Q: What are the target and the starting design?

A: The target is bacterial PurS, a subunit of phosphoribosylformylglycinamidine synthase, and the binder is a 68-residue miniprotein. All structures and binding effects here are computed, not measured.

Target: MTRYRLEIRVTPRPGLLDPEGNAIHHALDSLGYPGVEQVRVGKAIYLDLEADSEERARETADEMCRKLLANPVTEDYEIEVLGSPGGGGDAAGEAGPGAAPADAPGAGAGP

Starting binder: GFSDKQLLRIGEEIKDLIIEYKAKKFPALKNVTKVEREVKIIDGERVLEMSFFVDGIKIMKNYIYINQ

Modelled complex:
């Protein structure tokens, strides 16, 4: 098993419902920005997955998008594997979405 | 349309709204420690990009298209 870091880009399809875009549009109107016709919001979600291969990691991420991370009716998504910590020689650690830096001082620094 | 400076200003003014909105689905965003803002051109469109960090780790980006 290898840990893969992924970027999942989720974008509303043109002309369809974008509730976050609508909330921002309302805020801009309240702040006095005239003449805004539309606000659209895409997002990128960063997460780490354990998988036997990059292909397996993509399959798991695709399932998450279909079931949870994207609305299949109103949104498109794109999955990019950014890399594997094992390939870079990094110390094992969990660096997922929302994770705080866990390492105390001196990891790998002392003799 | 908005200039780069105006888009960056808009980003600062709406960042707490965005955090509050997204935290309903992604609770990790309640712990955001840094927000970076940048104006980019994506597919010929001017985009306000906002990156959200928790303790130095990027957890999410927004691509905000504002049409006038």
């Amino acid at each position: 098993m290898t840990r893969y870091r992924l970027e999942i880009r989720v974008t509303p399809r043109p002309g369809l419902l974008d509730p976050e875009g609508n909330a921002i549009h309302h805020a801009l109107d309240s702040l006095g920005y005239p003449g805004v016709e539309q606000v659209r919001v895409g997002k990128a979600i960063y997460l780490d997955l354990e998988a036997d291969s990059e292909e397996r990691a993509r399959e798991t991420a695709d399932e998450m998008c279909r079931k949870l991370l994207a609305n299949p009716v109103t949104e498109d998504y794109e999955i990019e594997v950014l890399g594997s910590p094992g390939g870079g020689g990094d110390a094992a650690g969990e660096a997922g979405p929302g994770a705080a830096p866990a390492d105390a001082p001196g990891a790998g620094a002392g003799p | 349309g908005f200039s780069d400076k105006q888009l960056l200003r808009i980003g600062e003014e709406i960042k707490d709204l965005i955090i509050e909105y997204k935290a309903k689905k992604f609770p990790a965003l309640k712990n955001v420690t840094k927000v970076e803002r940048e104006v980019k051109i994506i597919d010929g469109e001017r985009v306000l990009e906002m990156s959200f960090f928790v303790d130095g780790i990027k957890i999410m980006k927004n691509y905000i298209y504002i049409n006038q």

Q: How does the binder sit?

A: Its third strand pairs, backbone to backbone, with the target strand running from E37 to Y46. Its first helix lies against target E20, A23, I24, L28 and Y33. Each trial is compared with the parent sequence, the best design so far.

Q: With F2V and I10V, does the binder become less sticky toward the target?

A: Yes, it is predicted to be far less sticky. In the parent sequence, F2 rests on target Y33 and V36, and I10 on target L28 and Y33. Shrinking both may leave this hydrophobic patch underfilled, but the variant cannot be placed reliably, so its contacts are unknown.

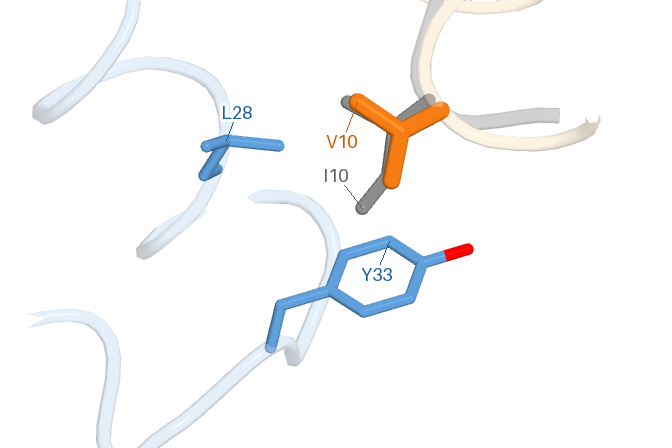
I10V by target L28 and Y33, with the old side chain gray, the new one orange and target residues blue. Each close-up shows one of several predicted models, with close polar atoms joined by dashes; the text counts only contacts that most of the models share.

Q: What happens to affinity with K22R and Q68Y?

A: Predicted affinity holds steady. Arginine keeps lysine's salt bridge to target E20 and also touches target K43, while Y68 meets target G35 just as glutamine does. The main interactions change little.

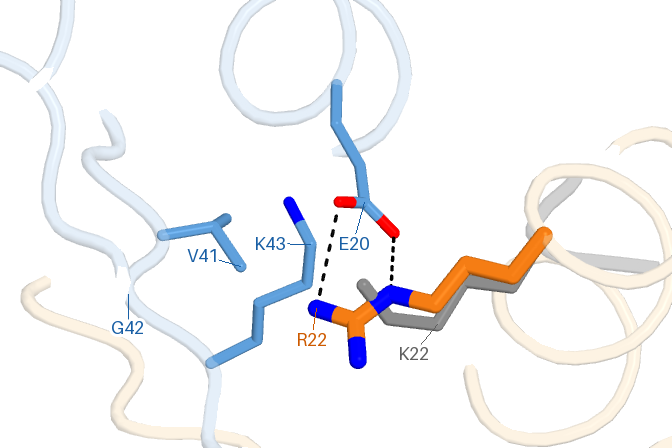
K22R with target E20, V41, G42 and K43.

Q: Would dropping I10L with I57T mean missing a better binder?

A: No, it is expected to bind about the same. Leucine matches isoleucine in size and covers the same target L28 and Y33. Position 57 only grazes the target with either side chain.

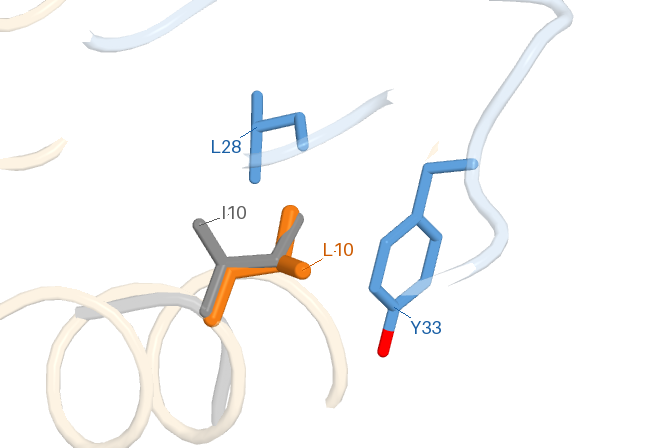
I10L beside target L28 and Y33.

Q: Which direction does affinity move with F2R and I18M?

A: Downward, in the prediction. R2 gives up the ring's contact with target Y33 and V36 for a hydrogen bond to the target P34 backbone, plausibly a poor trade. M18 still reaches target I24. Binder E45 also loses its salt bridge to target R40.

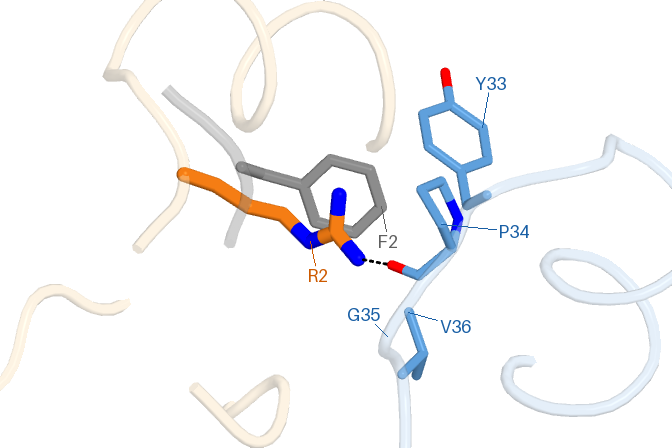
F2R near target Y33, P34, G35 and V36.

Q: Is E13L with E20A affinity-enhancing, affinity-reducing or neutral?

A: Affinity-enhancing, as modelled, and both mutations enter the parent sequence. L13 loses glutamate's hydrogen bond to target Y33 but still leans on the ring, and a nonpolar side chain may suit those surroundings. Binder position 20 has no lasting target contact before or after. Neither mutation can be credited alone.

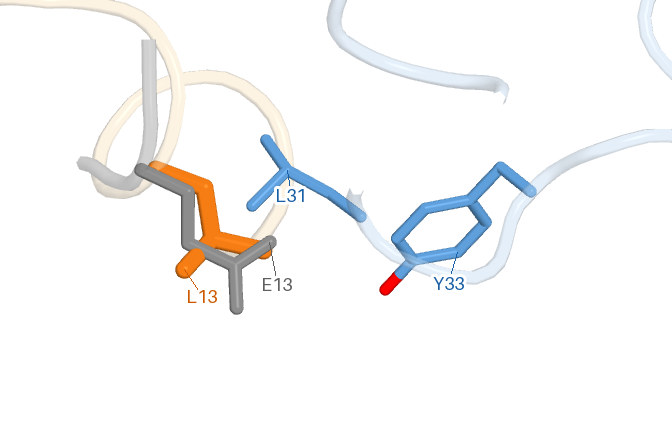
E13L beside target L31 and Y33.

Q: Do K25R and Y63L make the binder less sticky?

A: Yes, much less by prediction, and the binder shifts. R25 loses lysine's contacts, including a hydrogen bond to the target L68 backbone. L63 keeps the backbone bond to target G42 but exchanges target K43 for R9. Binder F26 comes away from target K43, I45 and L69, which could explain part of the loss.

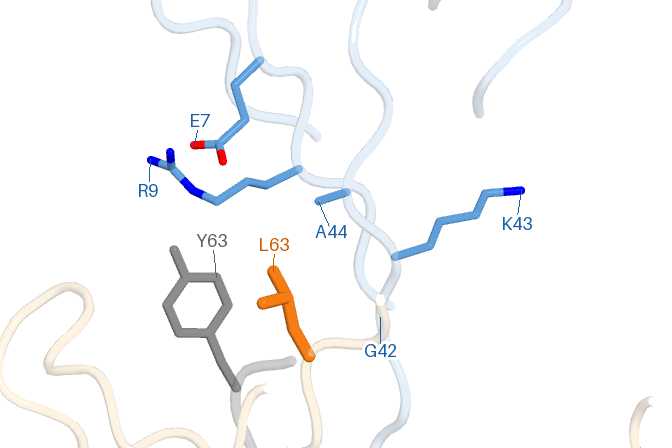
Y63L among target E7, R9, G42, K43 and A44.

Q: What happens when F26N and Y63F are introduced?

A: Computed affinity falls sharply, again with a shift. Small, polar N26 loses all of phenylalanine's contacts, including target I45 and L69. F63 keeps its backbone bond but now touches target R9. Both trials that replace Y63 also strip F26's contacts, so either position could be responsible.

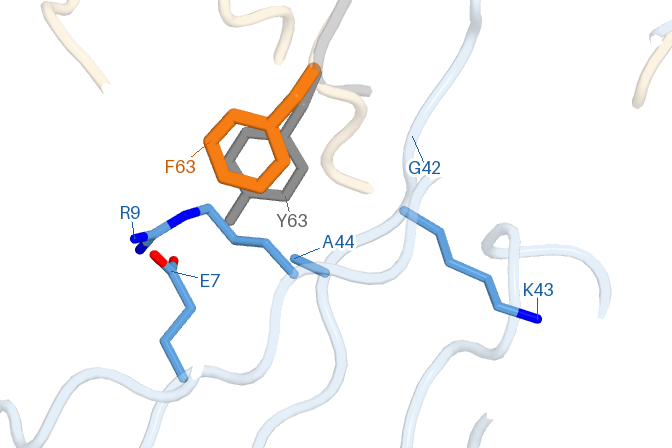
Y63F with target R9, G42, K43 and A44, the old binder laid onto the new pose.

Q: Would skipping A28G with I66L mean missing a better binder?

A: No, predicted binding declines steeply. I66 touches target L28, V36 and V39, whereas L66 keeps only V39. Isoleucine's branching may fit better here, and it generally favors strands. Binder A28 hardly meets the target, though glycine could loosen its helix.

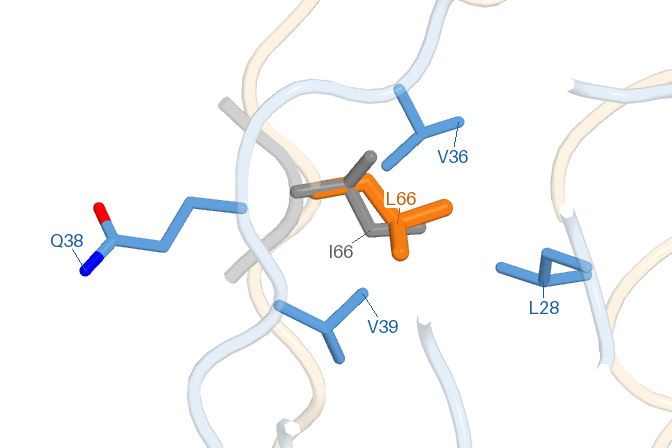
I66L near target L28, V36, Q38 and V39.

Q: Which way does affinity go with L29M and K58L?

A: Upward, by prediction, and both are carried forward. L58 keeps the backbone hydrogen bond to target R5 and the contact with target Y46, while removing a positive charge near that arginine, a possible benefit. Position 29 stays off the target. Elsewhere, binder L13 gains target L31 and I64 gains target V41, while I66 loses target L28.

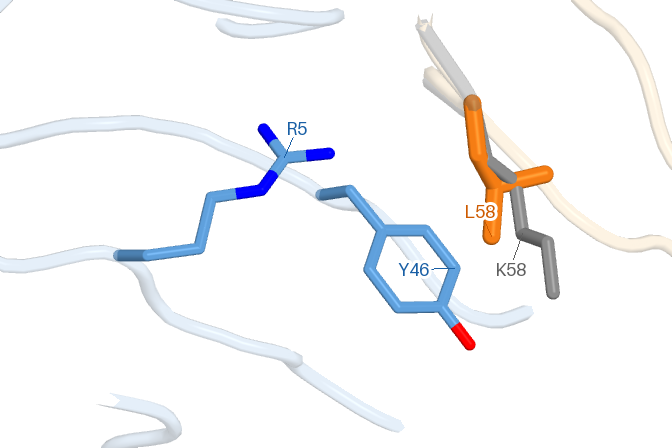
K58L beside target R5 and Y46.

Q: How would you categorise I57N with L58P?

A: Strongly affinity-reducing in the model. Proline has no backbone NH to donate and tends to disrupt strands. The bond to target R5 disappears, and target Y46 is only brushed. Position 57 makes no stable contact either way, so proline is the likelier cause.

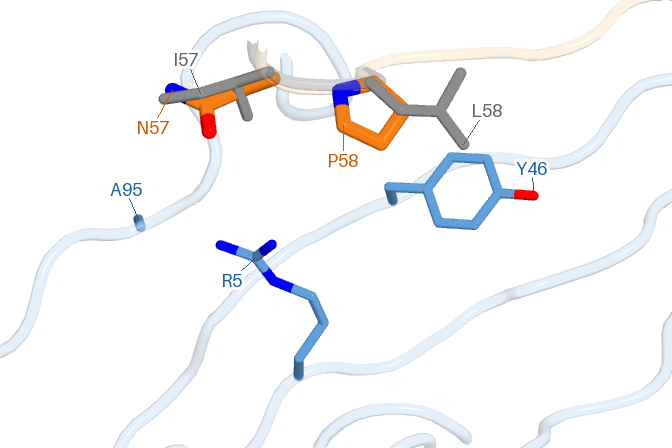
L58P and I57N with target R5, Y46 and A95.

Q: With K22Q and N67Q, does the binder become less sticky?

A: No, it is predicted to become stickier, and both join the parent sequence. Q22 replaces the salt bridge to target E20 with a hydrogen bond and close contact, and no longer sets a positive charge against target K43, which may help. Q67 preserves the backbone bonds to target E37 and Q38. Binder Y21 also gains target A23, and M60 gains target I45.

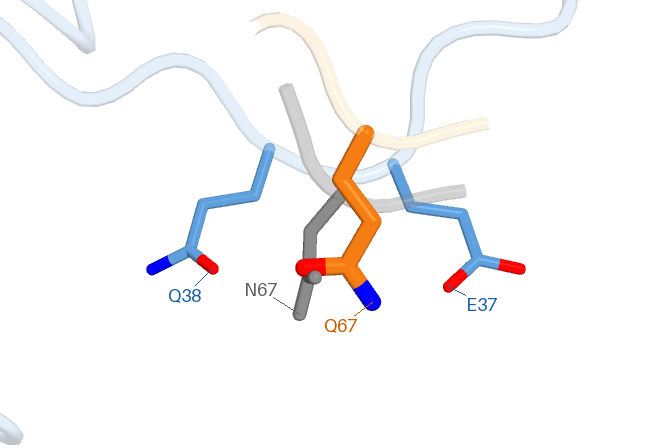
N67Q alongside target E37 and Q38.

Q: What do K25I and K61W do to affinity?

A: Predicted affinity falls a long way. I25 touches target L69 as lysine does. W61 keeps the backbone bond to target A44 but leaves target Y46 for G96, P97 and G98. That glycine-rich tail is probably flexible and may be a poor substitute for an aromatic ring on the strand.

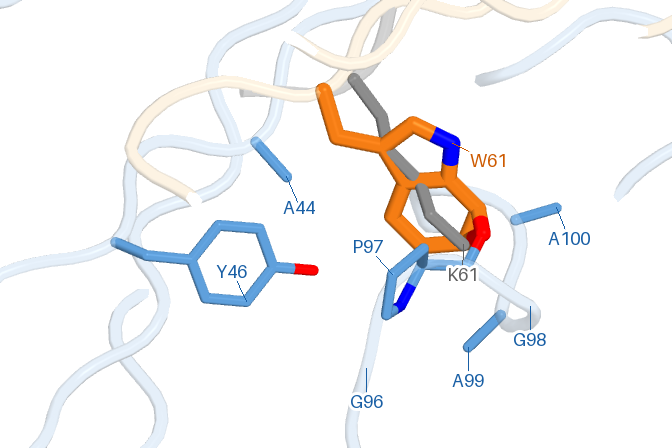
K61W with target A44, Y46, G96, P97 and G98.

Q: Would leaving out Y21F with I59V mean missing an improvement?

A: No, modelled binding is about the same. F21 loses target P19 but stays on target E20 and A23, suggesting that the hydroxyl is dispensable. V59 keeps the backbone pairing with target Y46.

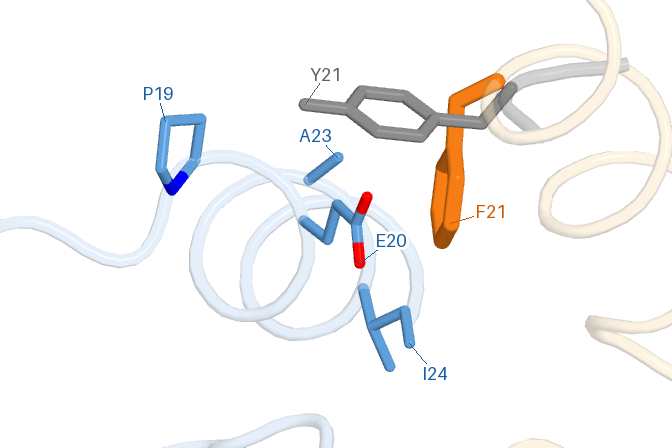
Y21F against target P19, E20, A23 and I24.

Q: Where does affinity move with I18D and I59V?

A: Downward, as computed. D18 gives up the hydrophobic contact with target I24 and brings a negative charge near target E20. V59 again keeps its pairing and appears tolerated in the previous trial, which points toward the aspartate.

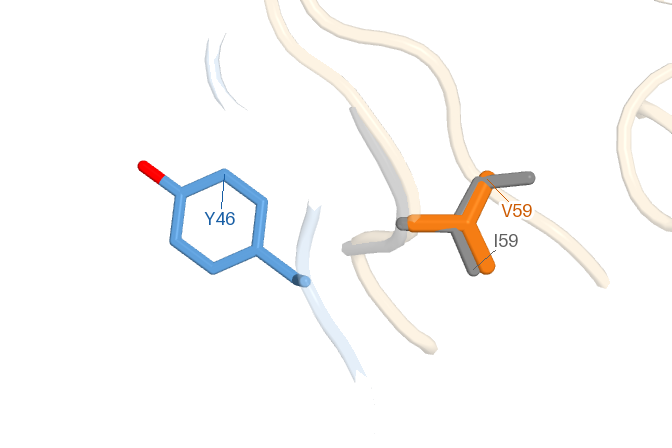
I59V next to target Y46.

Q: Which category fits I14F with Q22Y?

A: Affinity-reducing, by a wide predicted margin. F14 spreads beyond target I24 to A27, L28 and L31, and Y22 keeps the hydrogen bond to target E20 while adding target K43. However, binder L13, I18 and Y21 lose target L31, I24 and A23 respectively. The two bulky rings may crowd their neighbors off the target helix.

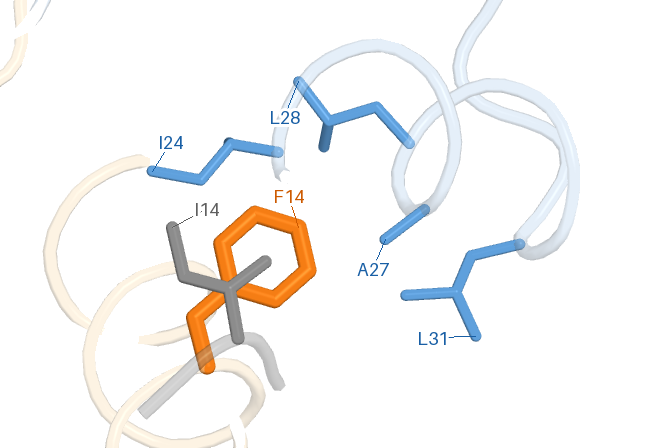
I14F facing target I24, A27, L28 and L31.

Q: Is the binder less sticky with F2Y and K25R?

A: No, it is predicted to be about equally sticky. Y2 keeps an aromatic ring on target Y33 and V36. R25 trades resting on target L69 for a hydrogen bond to its backbone and a salt bridge to target E75, but nearness to positive target K43 may cancel any gain.

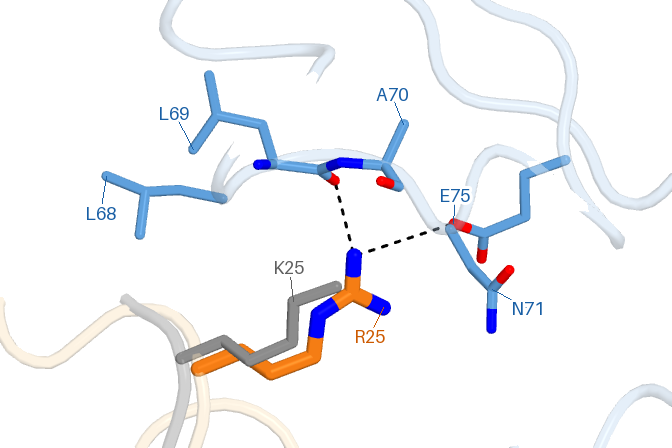
K25R near target L68, L69 and E75.

Q: What happens to affinity with L13K and K25R?

A: It holds steady in the prediction. Lysine's long carbon chain still reaches target L31, and K13 adds a hydrogen bond to target Y33, so this position need not be strictly nonpolar. R25 repeats its mix of attraction and repulsion.

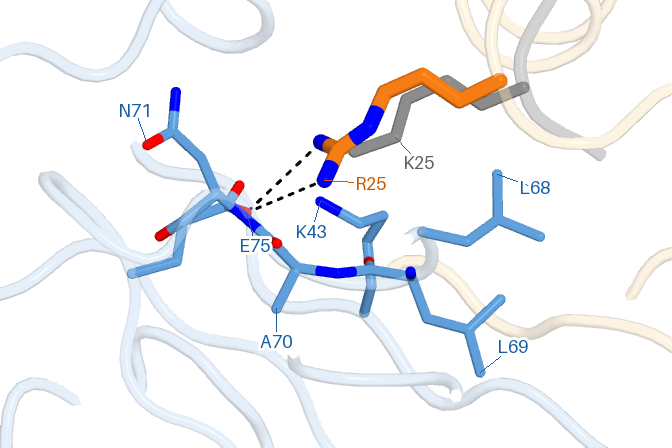
K25R with target K43, L69 and E75.

Q: Would dropping I42T with Q67Y mean missing a better binder?

A: No, expected binding is about the same, although the binder shifts. T42 loses target A107. Y67 keeps the backbone bonds and adds contacts with target Q38, R40, A104 and P105, while binder L13 loses target L31. The extra contacts bring no net gain.

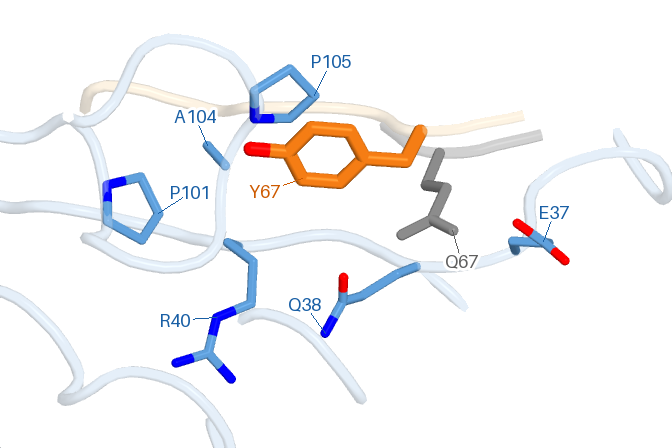
Q67Y with target E37, Q38, R40, A104 and P105.

Q: Which design comes out best overall?

A: The one carrying E13L, E20A, K22Q, L29M, K58L and N67Q. It is predicted to bind far better than the start, with a confidently modelled interface.

Final binder: GFSDKQLLRIGELIKDLIIAYQAKKFPAMKNVTKVEREVKIIDGERVLEMSFFVDGILIMKNYIYIQQ

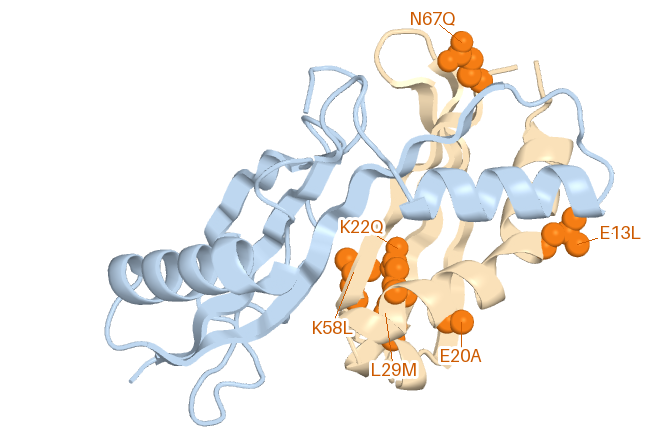
The final complex, with the target pale blue, the binder pale orange and side chains that differ from the start as orange spheres.

Q: What does this target want from a binder?

A: The predictions favor an intact strand, binder 58 to 67, paired with target E37 to Y46 and bonded to target R5. Along it, they favor L58 and K61 on target Y46, Y63 by target G42, and I66 on target V36.

They also favor hydrophobic cover for target I24, L28, L31 and Y33: an aromatic ring at binder 2, isoleucine or leucine at 10, leucine or lysine at 13, and aliphatic side chains at 14, 17 and 18. Around target E20, they favor a ring at binder 21 and a hydrogen-bonding glutamine at 22, with F26 nearby on target I45.

Since mutations come in pairs, the warnings are inferences. The predictions disfavor proline in the pairing strand, an acid near target E20, small or polar replacements at binder 2 and 26, and extra bulk at 14 or 61. More contacts alone do not guarantee better predicted binding.